Fitting a nanobody to an SRPBCC domain-containing protein

A surface that mixes greasy side chains with acidic ones sets a binder two tasks: it must cover the hydrocarbon closely, and it must leave each carboxylate with either water or a polar partner. The target here, an SRPBCC domain-containing protein, posed that problem with phenylalanines and methionines lying among glutamates. All structures and binding outcomes below were computed, and none was measured in an experiment.

The target sequence: MEKMHFSIVIDAPKEKVWKTMLDEDTYRLWTDVFMPGSHYVGEWSEGSKILFLAPDESGKMSGMISRIKENRKYEYVSIEHRGEVEDGKEKEMEWAGALENYTFHEKDDKTEVLVDMDANEEFKEML

The starting nanobody: QVQLQESGGGLVQAGGSLRLSCAASGNRFRFYFMGWYRQAPGKEREFVAAINGIGLTEYADSVKGRFTISRDNAKNTVYLQMNSLKPEDTAVYYCASINTGYWGQGTQVTVSS

In silico complex, binder last:
């Protein structure tokens, strides 16, 4: 299986869902539930570098280095994962190229968020 | 560098349960999409279950309703609760980080009739 496929339905219009998920202040709030101190540094515009960060157990900053491959506002964002942050230091990784894609579909005043993961070529070859 | 280590495999009778664990070394587990895969002798490795960083899950049809994947980000660990086990579930079970391509070494699950 080369792609992972997840979905969730949220009882809100897609513009509100998009803004809540991506805007810096609300991003910090909803992600804190899963990972205390989660935030990002960077921009969501196409081609931008963005770091997804959180402190580790020792208080040192860790995270993912990513690049926004595509952004169609309120509709779709594609995130290419490229490397890791360890102790505040960035390192591009040989596994770079995996995609995490979000699609926002509005129906009946609700939003279905589809999450697709395109694995890197090394993972696909091992299957 | 991340290492993944599975545990919890063993021999169990049909209808029984097992809980597999996969511990990740390092501290970036919470950014990974995690999955369980299995390989029976002479067969291709196949998907079992996946969980993303925010807890959304996906299951192979053959295990849906019997297996539950979960994660504990504080412990850098993903779990596979396997209930109502069948002889067809006999395989080596592998943990993987899907977005990075890291794999564990596998743990054997044997379901006897």
């Amino acid at each position: 299986m080369e792609k992972m496929h997840f979905s969730i339905v949220i009882d809100a219009p897609k513009e509100k869902v998009w803004k809540t998920m991506l805007d810096e202040d609300t991003y910090r709030l909803w992600t804190d539930v899963f990972m205390p101190g989660s935030h990002y540094v960077g921009e969501w515009s196409e081609g931008s570098k963005i770091l997804f960060l959180a402190p580790d157990e020792s208080g040192k900053m860790s995270g993912m280095i990513s690049r926004i491959k595509e952004n169609r506002k309120y509709e779709y964002v594609s995130i290419e994962h490229r490397g890791e942050v360890e102790d505040g230091k960035e390192k591009e990784m040989e596994w770079a190229g995996a995609l995490e894609n979000y699609t926002f579909h509005e129906k009946d005043d609700k939003t279905e968020v589809l999450v697709d993961m395109d694995a890197n070529e090394e993972f696909k070859e091992m299957l | 560098q991340v290492q993944l280590q599975e545990s919890g495999g063993g021999l169990v009778q049909a209808g029984g349960s097992l809980r597999l664990s996969c511990a990740a070394s390092g501290n970036r587990f919470r950014f990974y999409f995690m999955g369980w895969y299995r390989q029976a002798p002479g067969k291709e490795r196949e998907f079992v279950a996946a969980i993303n960083g925010i807890g959304l899950t996906e299951y192979a049809d053959s295990v849906k309703g019997r297996f539950t994947i979960s994660r504990d980000n504080a412990k850098n660990t993903v779990y596979l609760q396997m209930n109502s086990l069948k002889p067809e579930d006999t395989a080596v079970y592998y943990c993987a980080s899907i977005n990075t391509g890291y794999w564990g070494q596998g743990t054997q699950v044997t379901v006897s009739s």

Residues are numbered sequentially along each chain, not by an antibody scheme. In the starting model, the binder's CDR1 loop lay against target M35, M64 and E84, CDR2 covered target F6 and I8, and CDR3 and the framework met target W95 and F123. Each mutant was made from the running best, initially this nanobody, and its substitutions were kept only if predicted binding improved.

The mutant carrying I51M and L56Y was predicted to be a worse binder. Binder I51 had only grazed target F6, and methionine found no lasting partner. Y56 kept leucine's contacts with target F6 and I8 and added V115, but binder A50 and N52 came away from F6. The larger ring may have displaced its neighbours, although either substitution could have been responsible.

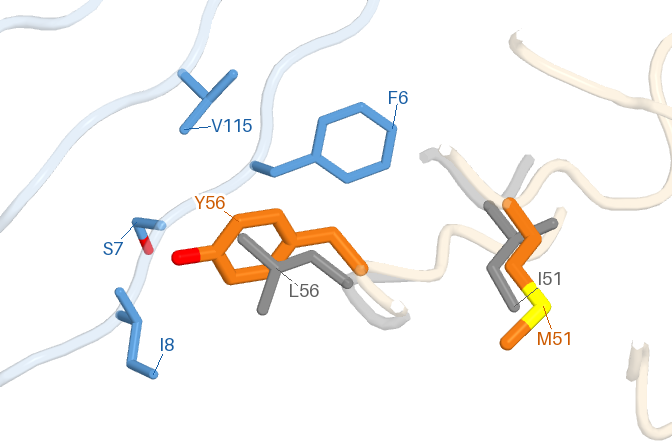
L56Y and I51M near target F6, I8 and V115, with old side chains in gray, new ones in orange and target residues in blue. The close-ups each come from a single predicted structure, whose polar contacts are dashed; the text follows the consensus of the predictions, so the two can differ.

With F33Y and N52W, the nanobody was expected to bind more poorly than the running best. The hydroxyl-bearing Y33 hydrogen-bonded to target E100 but lost V115, while W52 spread from target F6 to Y102, V115 and M117. Binder L56 lost target I8, so the added bulk may have won its contacts at the expense of the existing fit.

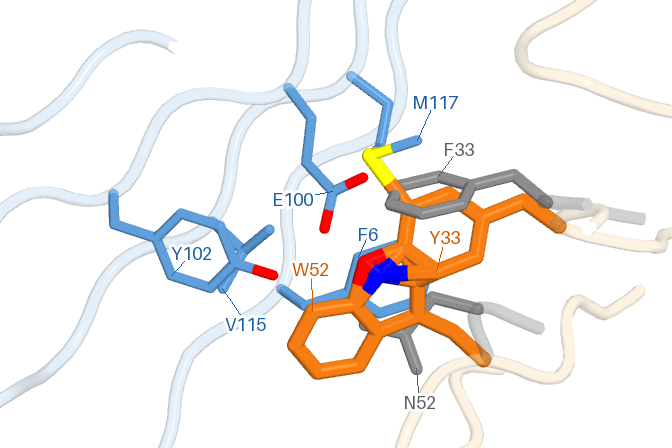
F33Y and N52W beside target F6, E100, Y102, V115 and M117.

T100D and Y102T in the binder undermined the modelled interaction. Position 100 still touched target W95, but threonine at 102 replaced neither the tyrosine's packing nor its hydrogen bond with that residue. Binder I98 and W103 also lost target F123, which suggests a looser grip around CDR3.

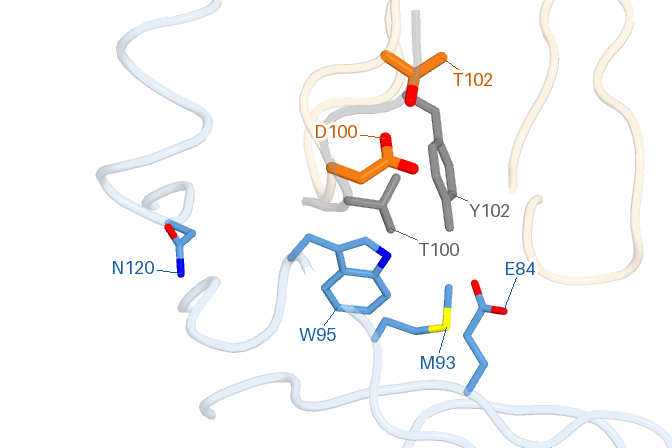
Binder T100D and Y102T with target E84, M93, W95 and N120.

The complex bearing R28I and I54L was predicted to be about as tight as with the running best. Binder position 28 exchanged salt bridges to target E84 and E86 for packing against S62, G63 and E84. Position 54 kept target W30 and lost F34. The salt bridges may have been worth little, as is common for those exposed to water.

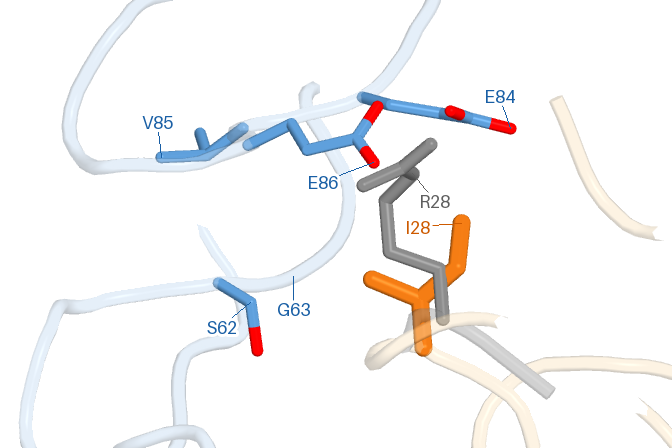
R28I beside target S62, G63, E84 and E86.

Pairing I54L with L56F gave a worse predicted binder. This time L54 retained both target W30 and F34, whereas F56 held target F6 but lost I8. Since I54L had been tolerated in the previous pair, suspicion fell on the flat, rigid ring at 56, though it was not tested alone.

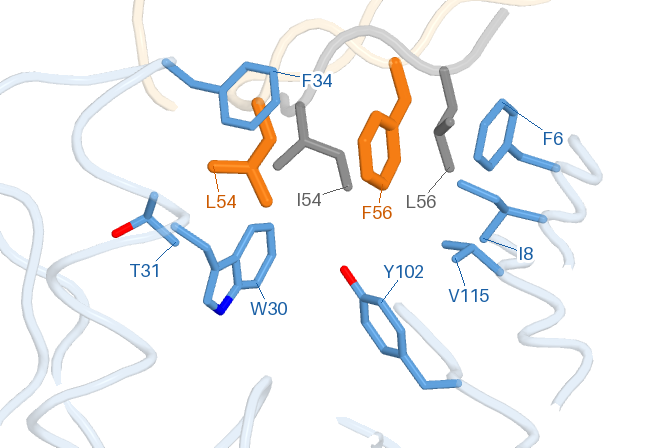
L56F and I54L among target F6, I8, W30 and F34.

N52T and L56S left the nanobody a poorer binder than the running best in the prediction. T52 added target M117 to its contact with F6, but S56 no longer reached target I8, and binder F33 and A50 lost F6. A small polar side chain was probably inadequate cover for this hydrophobic strand.

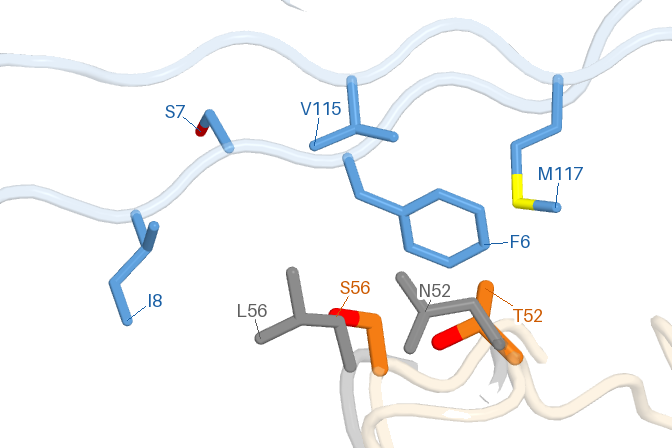
L56S and N52T near target F6, I8 and M117.

With N52I alone, the computed interaction weakened. Isoleucine kept target F6 and gained M117, but the nanobody shifted on the target, and binder F33 and L56 both lost F6. A hydrophobic residue looked suited to these neighbours, yet the rearrangement apparently cost more than it returned.

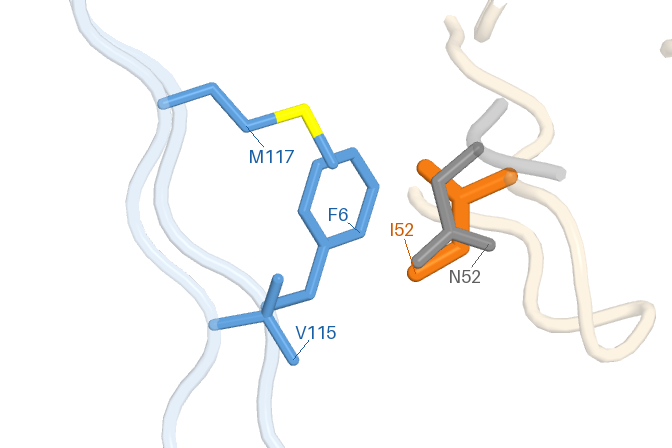
N52I with target F6, V115 and M117.

The complex bearing F33K was predicted to be far looser than with the running best. The phenylalanine had rested against target F6, E100, V115 and M117. The mutant could not be placed reliably, so its contacts are unknown. A plausible explanation is the cost of putting a charge in a largely hydrophobic site, even with a glutamate nearby.

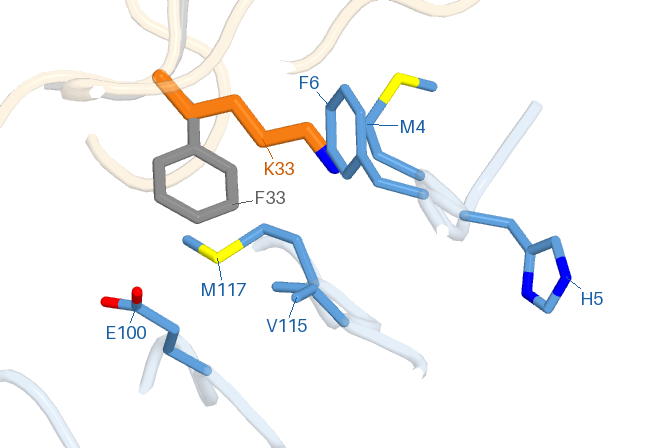
F33K, laid onto the earlier design's pose, near target F6, E100, V115 and M117.

R28I by itself was predicted to be a neutral change. The salt bridges to target E84 and E86 disappeared again, and here isoleucine made no persistent contact in their place. This strengthened the inference that the arginine contributed little net binding in the starting pose.

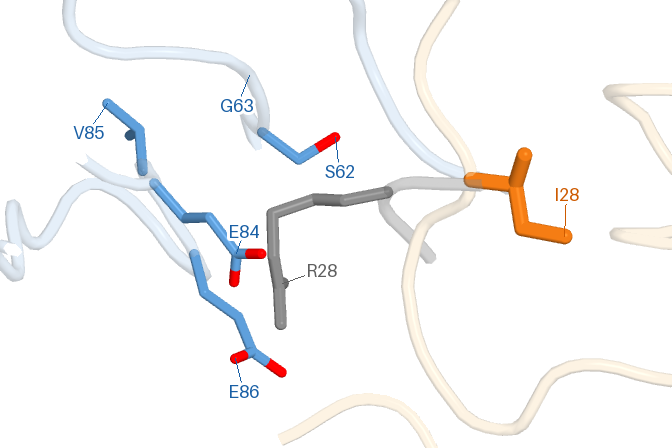
R28I near target S62, G63, E84, V85 and E86.

With R30S and N52I, the nanobody was expected to bind better than the running best, and both were carried forward. Binder R30 had touched target M35 and hydrogen-bonded to S62 and the backbone of A54 and P55. S30 instead bonded to target E84, while I52 met target F6 and V115. The pose shifted, letting binder N27 bond to the backbone of target G63 and V85. Because N52I alone had been unfavourable, R30S made the difference in this pair, perhaps by letting CDR1 settle differently.

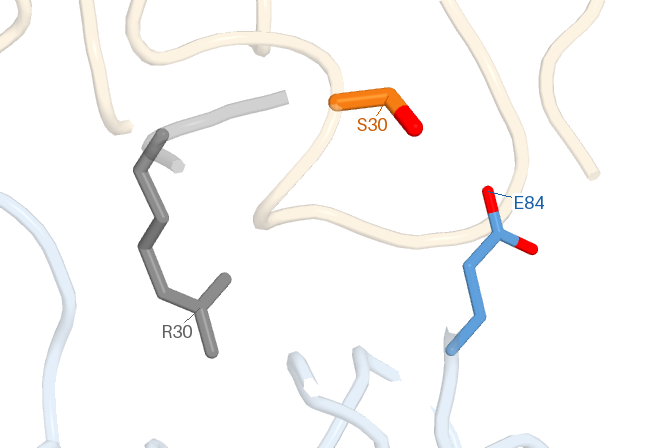
R30S and target E84, with the old binder laid onto the new pose.

L56I and E58N undermined the modelled interaction relative to this new running best. I56 kept target F6 and I8 but lost S7. N58 gave up target M4, kept F6 and gained a hydrogen bond to the backbone of H5. Whatever that bond offered was apparently outweighed by the altered fit along the strand.

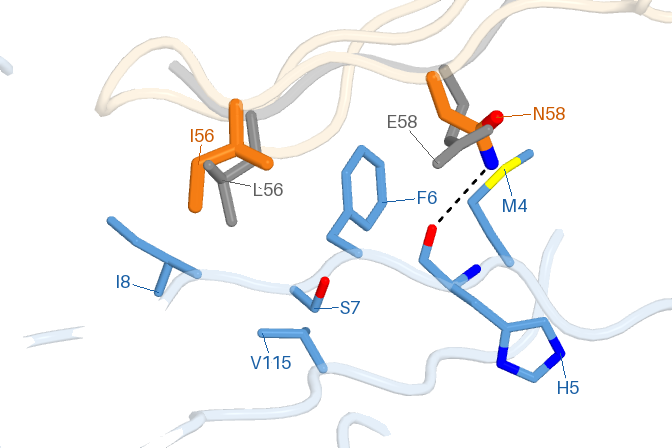
L56I and E58N along target M4, H5, F6, S7 and I8.

The complex carrying F29V and Y32M was computed to be looser than with the running best. In the shifted pose, binder F29 occupied the patch around target M35, F52 and M64 that binder F31 had originally covered. Valine stayed there but fell short of target A54 and S62. M32 touched target M35, giving up the tyrosine's hydrogen bond to H81 and its contacts with E100 and M117. Losing either ring could explain the result.

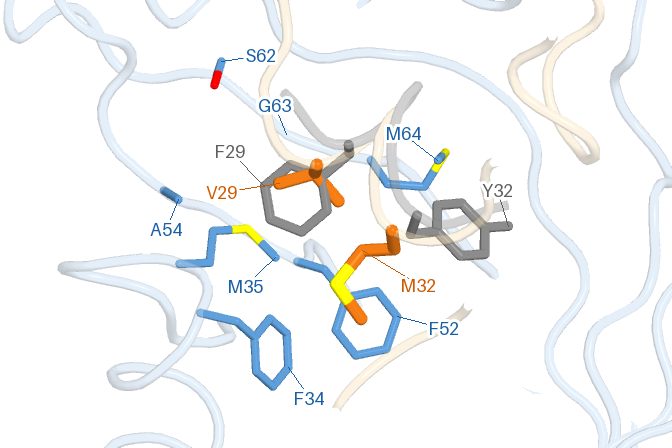
F29V and Y32M near target M35, F52, A54, S62 and M64.

I52F with L56M amounted to a neutral change in predicted binding. Binder F52 extended beyond target F6 and V115 to E100 and M117, and M56 preserved leucine's contacts with target F6, S7 and I8. Flexible methionine may have stood in well for leucine, although opposing effects could also have cancelled. Neither substitution was kept.

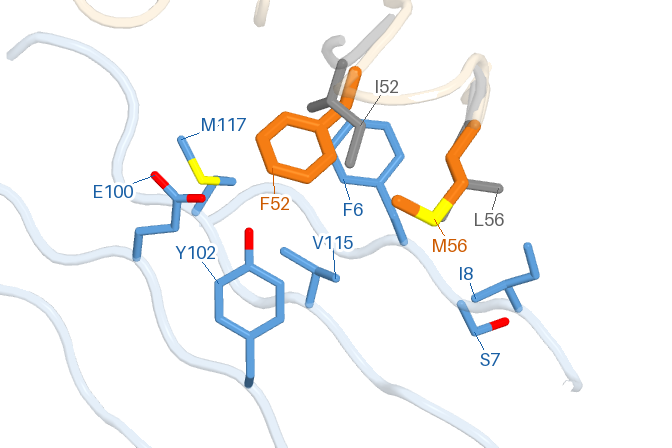
I52F and L56M with target F6, S7, I8, E100, V115 and M117.

L56I alone made a far poorer predicted binder than the running best. Position 56 again lost target S7 while holding F6 and I8, and binder F33 and A50 lost target M4. Isoleucine is the same size as leucine but branches closer to the backbone, so shape was the likely problem. The milder loss when E58N accompanied it hinted that the asparagine had compensated in part.

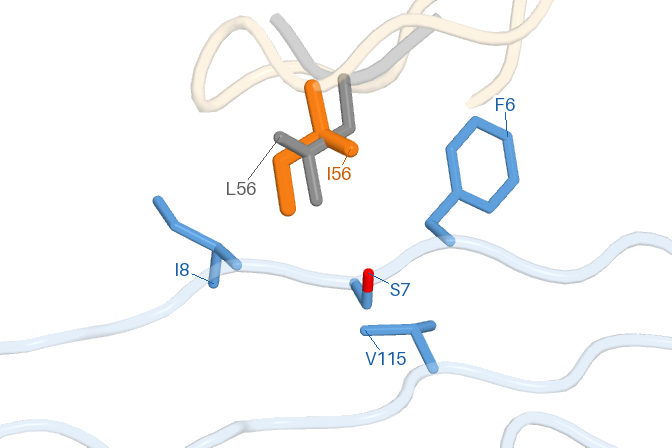
L56I beside target F6, S7, I8 and V115.

F31L and E58N reinforced the modelled interaction, and both joined the running best. Binder F31 no longer had a stable partner, and leucine only brushed target F34. N58 kept the glutamate's contacts with target M4 and F6 and added the hydrogen bond to the H5 backbone. An amide can donate a hydrogen bond where a carboxylate cannot, and is cheaper to bury. That made E58N the likelier contributor, without excluding F31L.

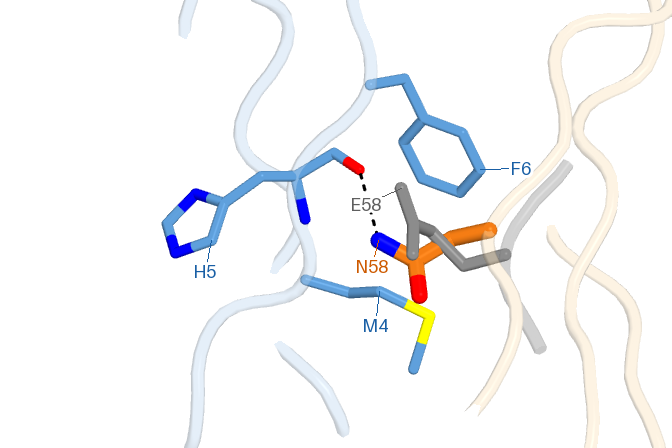
E58N next to target M4, H5 and F6.

The complex bearing I52V was expected to be looser than with the running best. Both side chains touched target F6, so the local contacts did not explain the loss. Binder N73 did lose its hold on target V33 and F34, suggesting that the smaller residue may have acted indirectly.

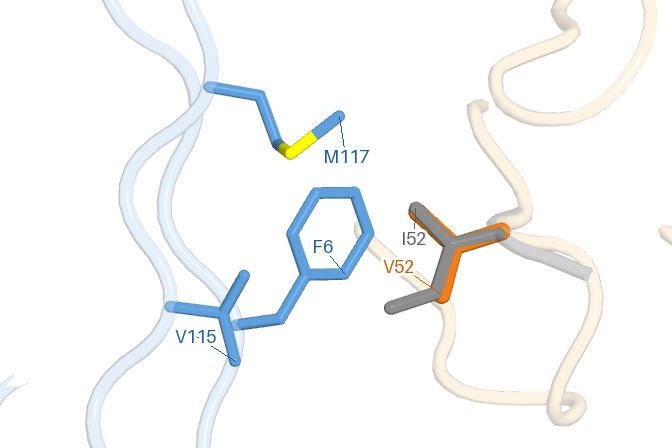
I52V with target F6, V115 and M117.

The G53H mutant was predicted to be a better binder and became the running best. Glycine had only skimmed target V33 and F34, whereas histidine hydrogen-bonded to target E100. Binder Y32 also settled against target M64 and H81, although binder Q1 and N27 each gave up a hydrogen bond. The gain belonged to this single substitution, plausibly because it supplied a polar partner to a carboxylate beside the hydrophobic surface.

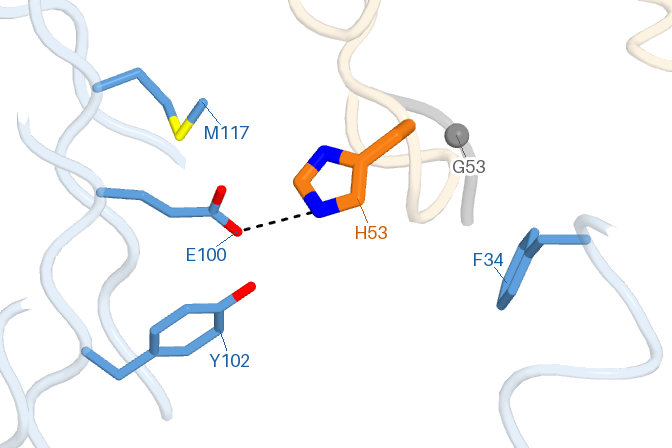
G53H among target F34, E100, Y102 and M117.

With N58Y and G101Y, the nanobody was computed to bind far more poorly than the running best. Y58 lay against target M4, H5 and F6 but lacked the backbone hydrogen bond. Y101 met target W95, N120 and E122, where glycine had made only glancing contact with N120, E122 and F123. The lost bond, crowding or the loss of glycine's flexibility could each have contributed.

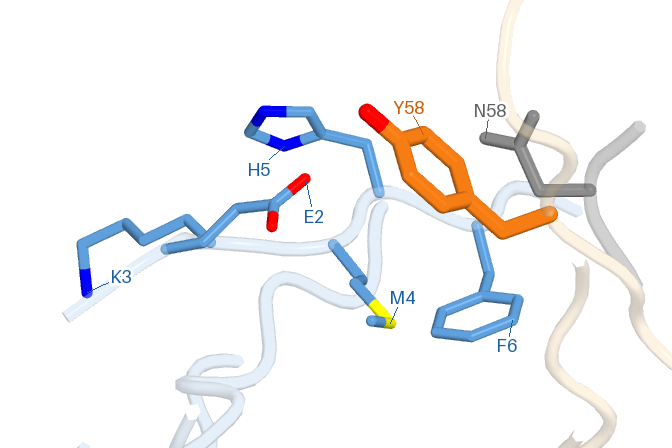
N58Y along target E2, K3, M4, H5 and F6.

F29H and T100I left the predicted interaction about as strong as before and were not kept. H29 lost target F52, L53 and A54 but stayed against M35 and S62 through M64, and its new hydrogen bond to S62 may have offset the loss. I100 preserved both the contact with target W95 and the bond to N120, which used the binder's backbone and so did not need threonine's hydroxyl.

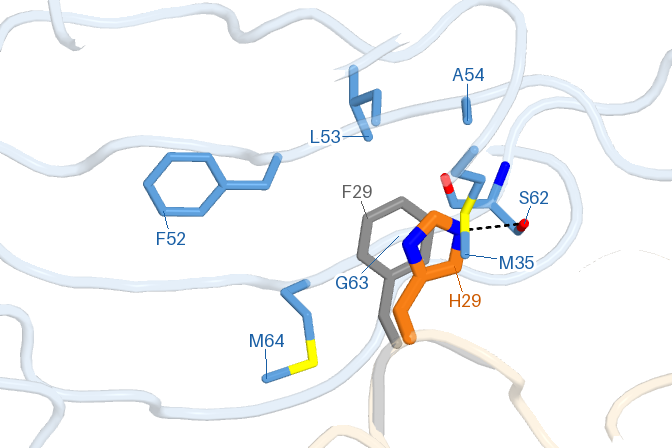
F29H near target M35, F52, L53, A54, S62 and M64.

The overall best design carried R30S, F31L, N52I, G53H and E58N. It was predicted to bind far better than the starting nanobody, and its interface was modelled with confidence.

Its sequence: QVQLQESGGGLVQAGGSLRLSCAASGNRFSLYFMGWYRQAPGKEREFVAAIIHIGLTNYADSVKGRFTISRDNAKNTVYLQMNSLKPEDTAVYYCASINTGYWGQGTQVTVSS

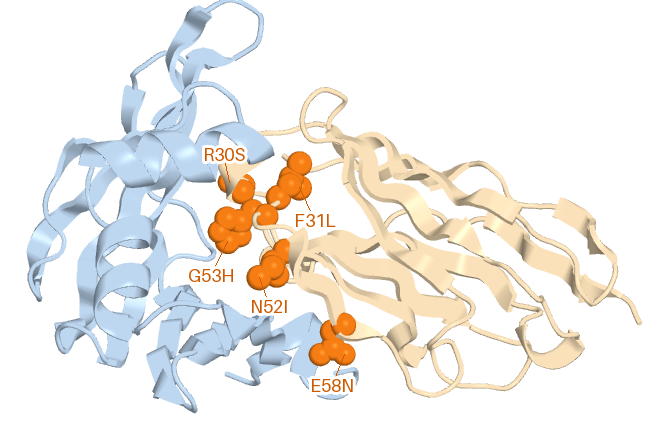
The whole final complex, with the target in pale blue, the binder in pale orange and the side chains that differ from the start as orange spheres.

For this target, the predictions favoured closely fitted hydrophobic cover over the strand face bearing M4, F6, I8, V115 and M117, supplied by binder F33, I52 and L56. Leucine was the preferred residue at 56, with methionine tolerated in one pair. Isoleucine at 52 outperformed valine, but it was adopted only together with serine at 30 and a shifted pose. In that pose, an aromatic ring at binder position 29 suited the patch around target M35 and M64. Binder Y37, I98 and W103 covered target F123, although they were never varied.

Around this core, the predictions favoured hydrogen-bonding side chains: binder S30 for target E84, H53 for target E100, and N58 for the target H5 backbone. The starting salt bridges of binder R28 appeared dispensable. The clearest things to avoid in the binder were lysine at 33 and isoleucine at 56. Paired substitutions also cautioned against rings or serine at 56, tyrosines at 58 and 101, and aspartate at 100 with threonine at 102. Added bulk often touched more of the target without improving predicted binding, so shape and well-placed polar partners appeared to matter more than size.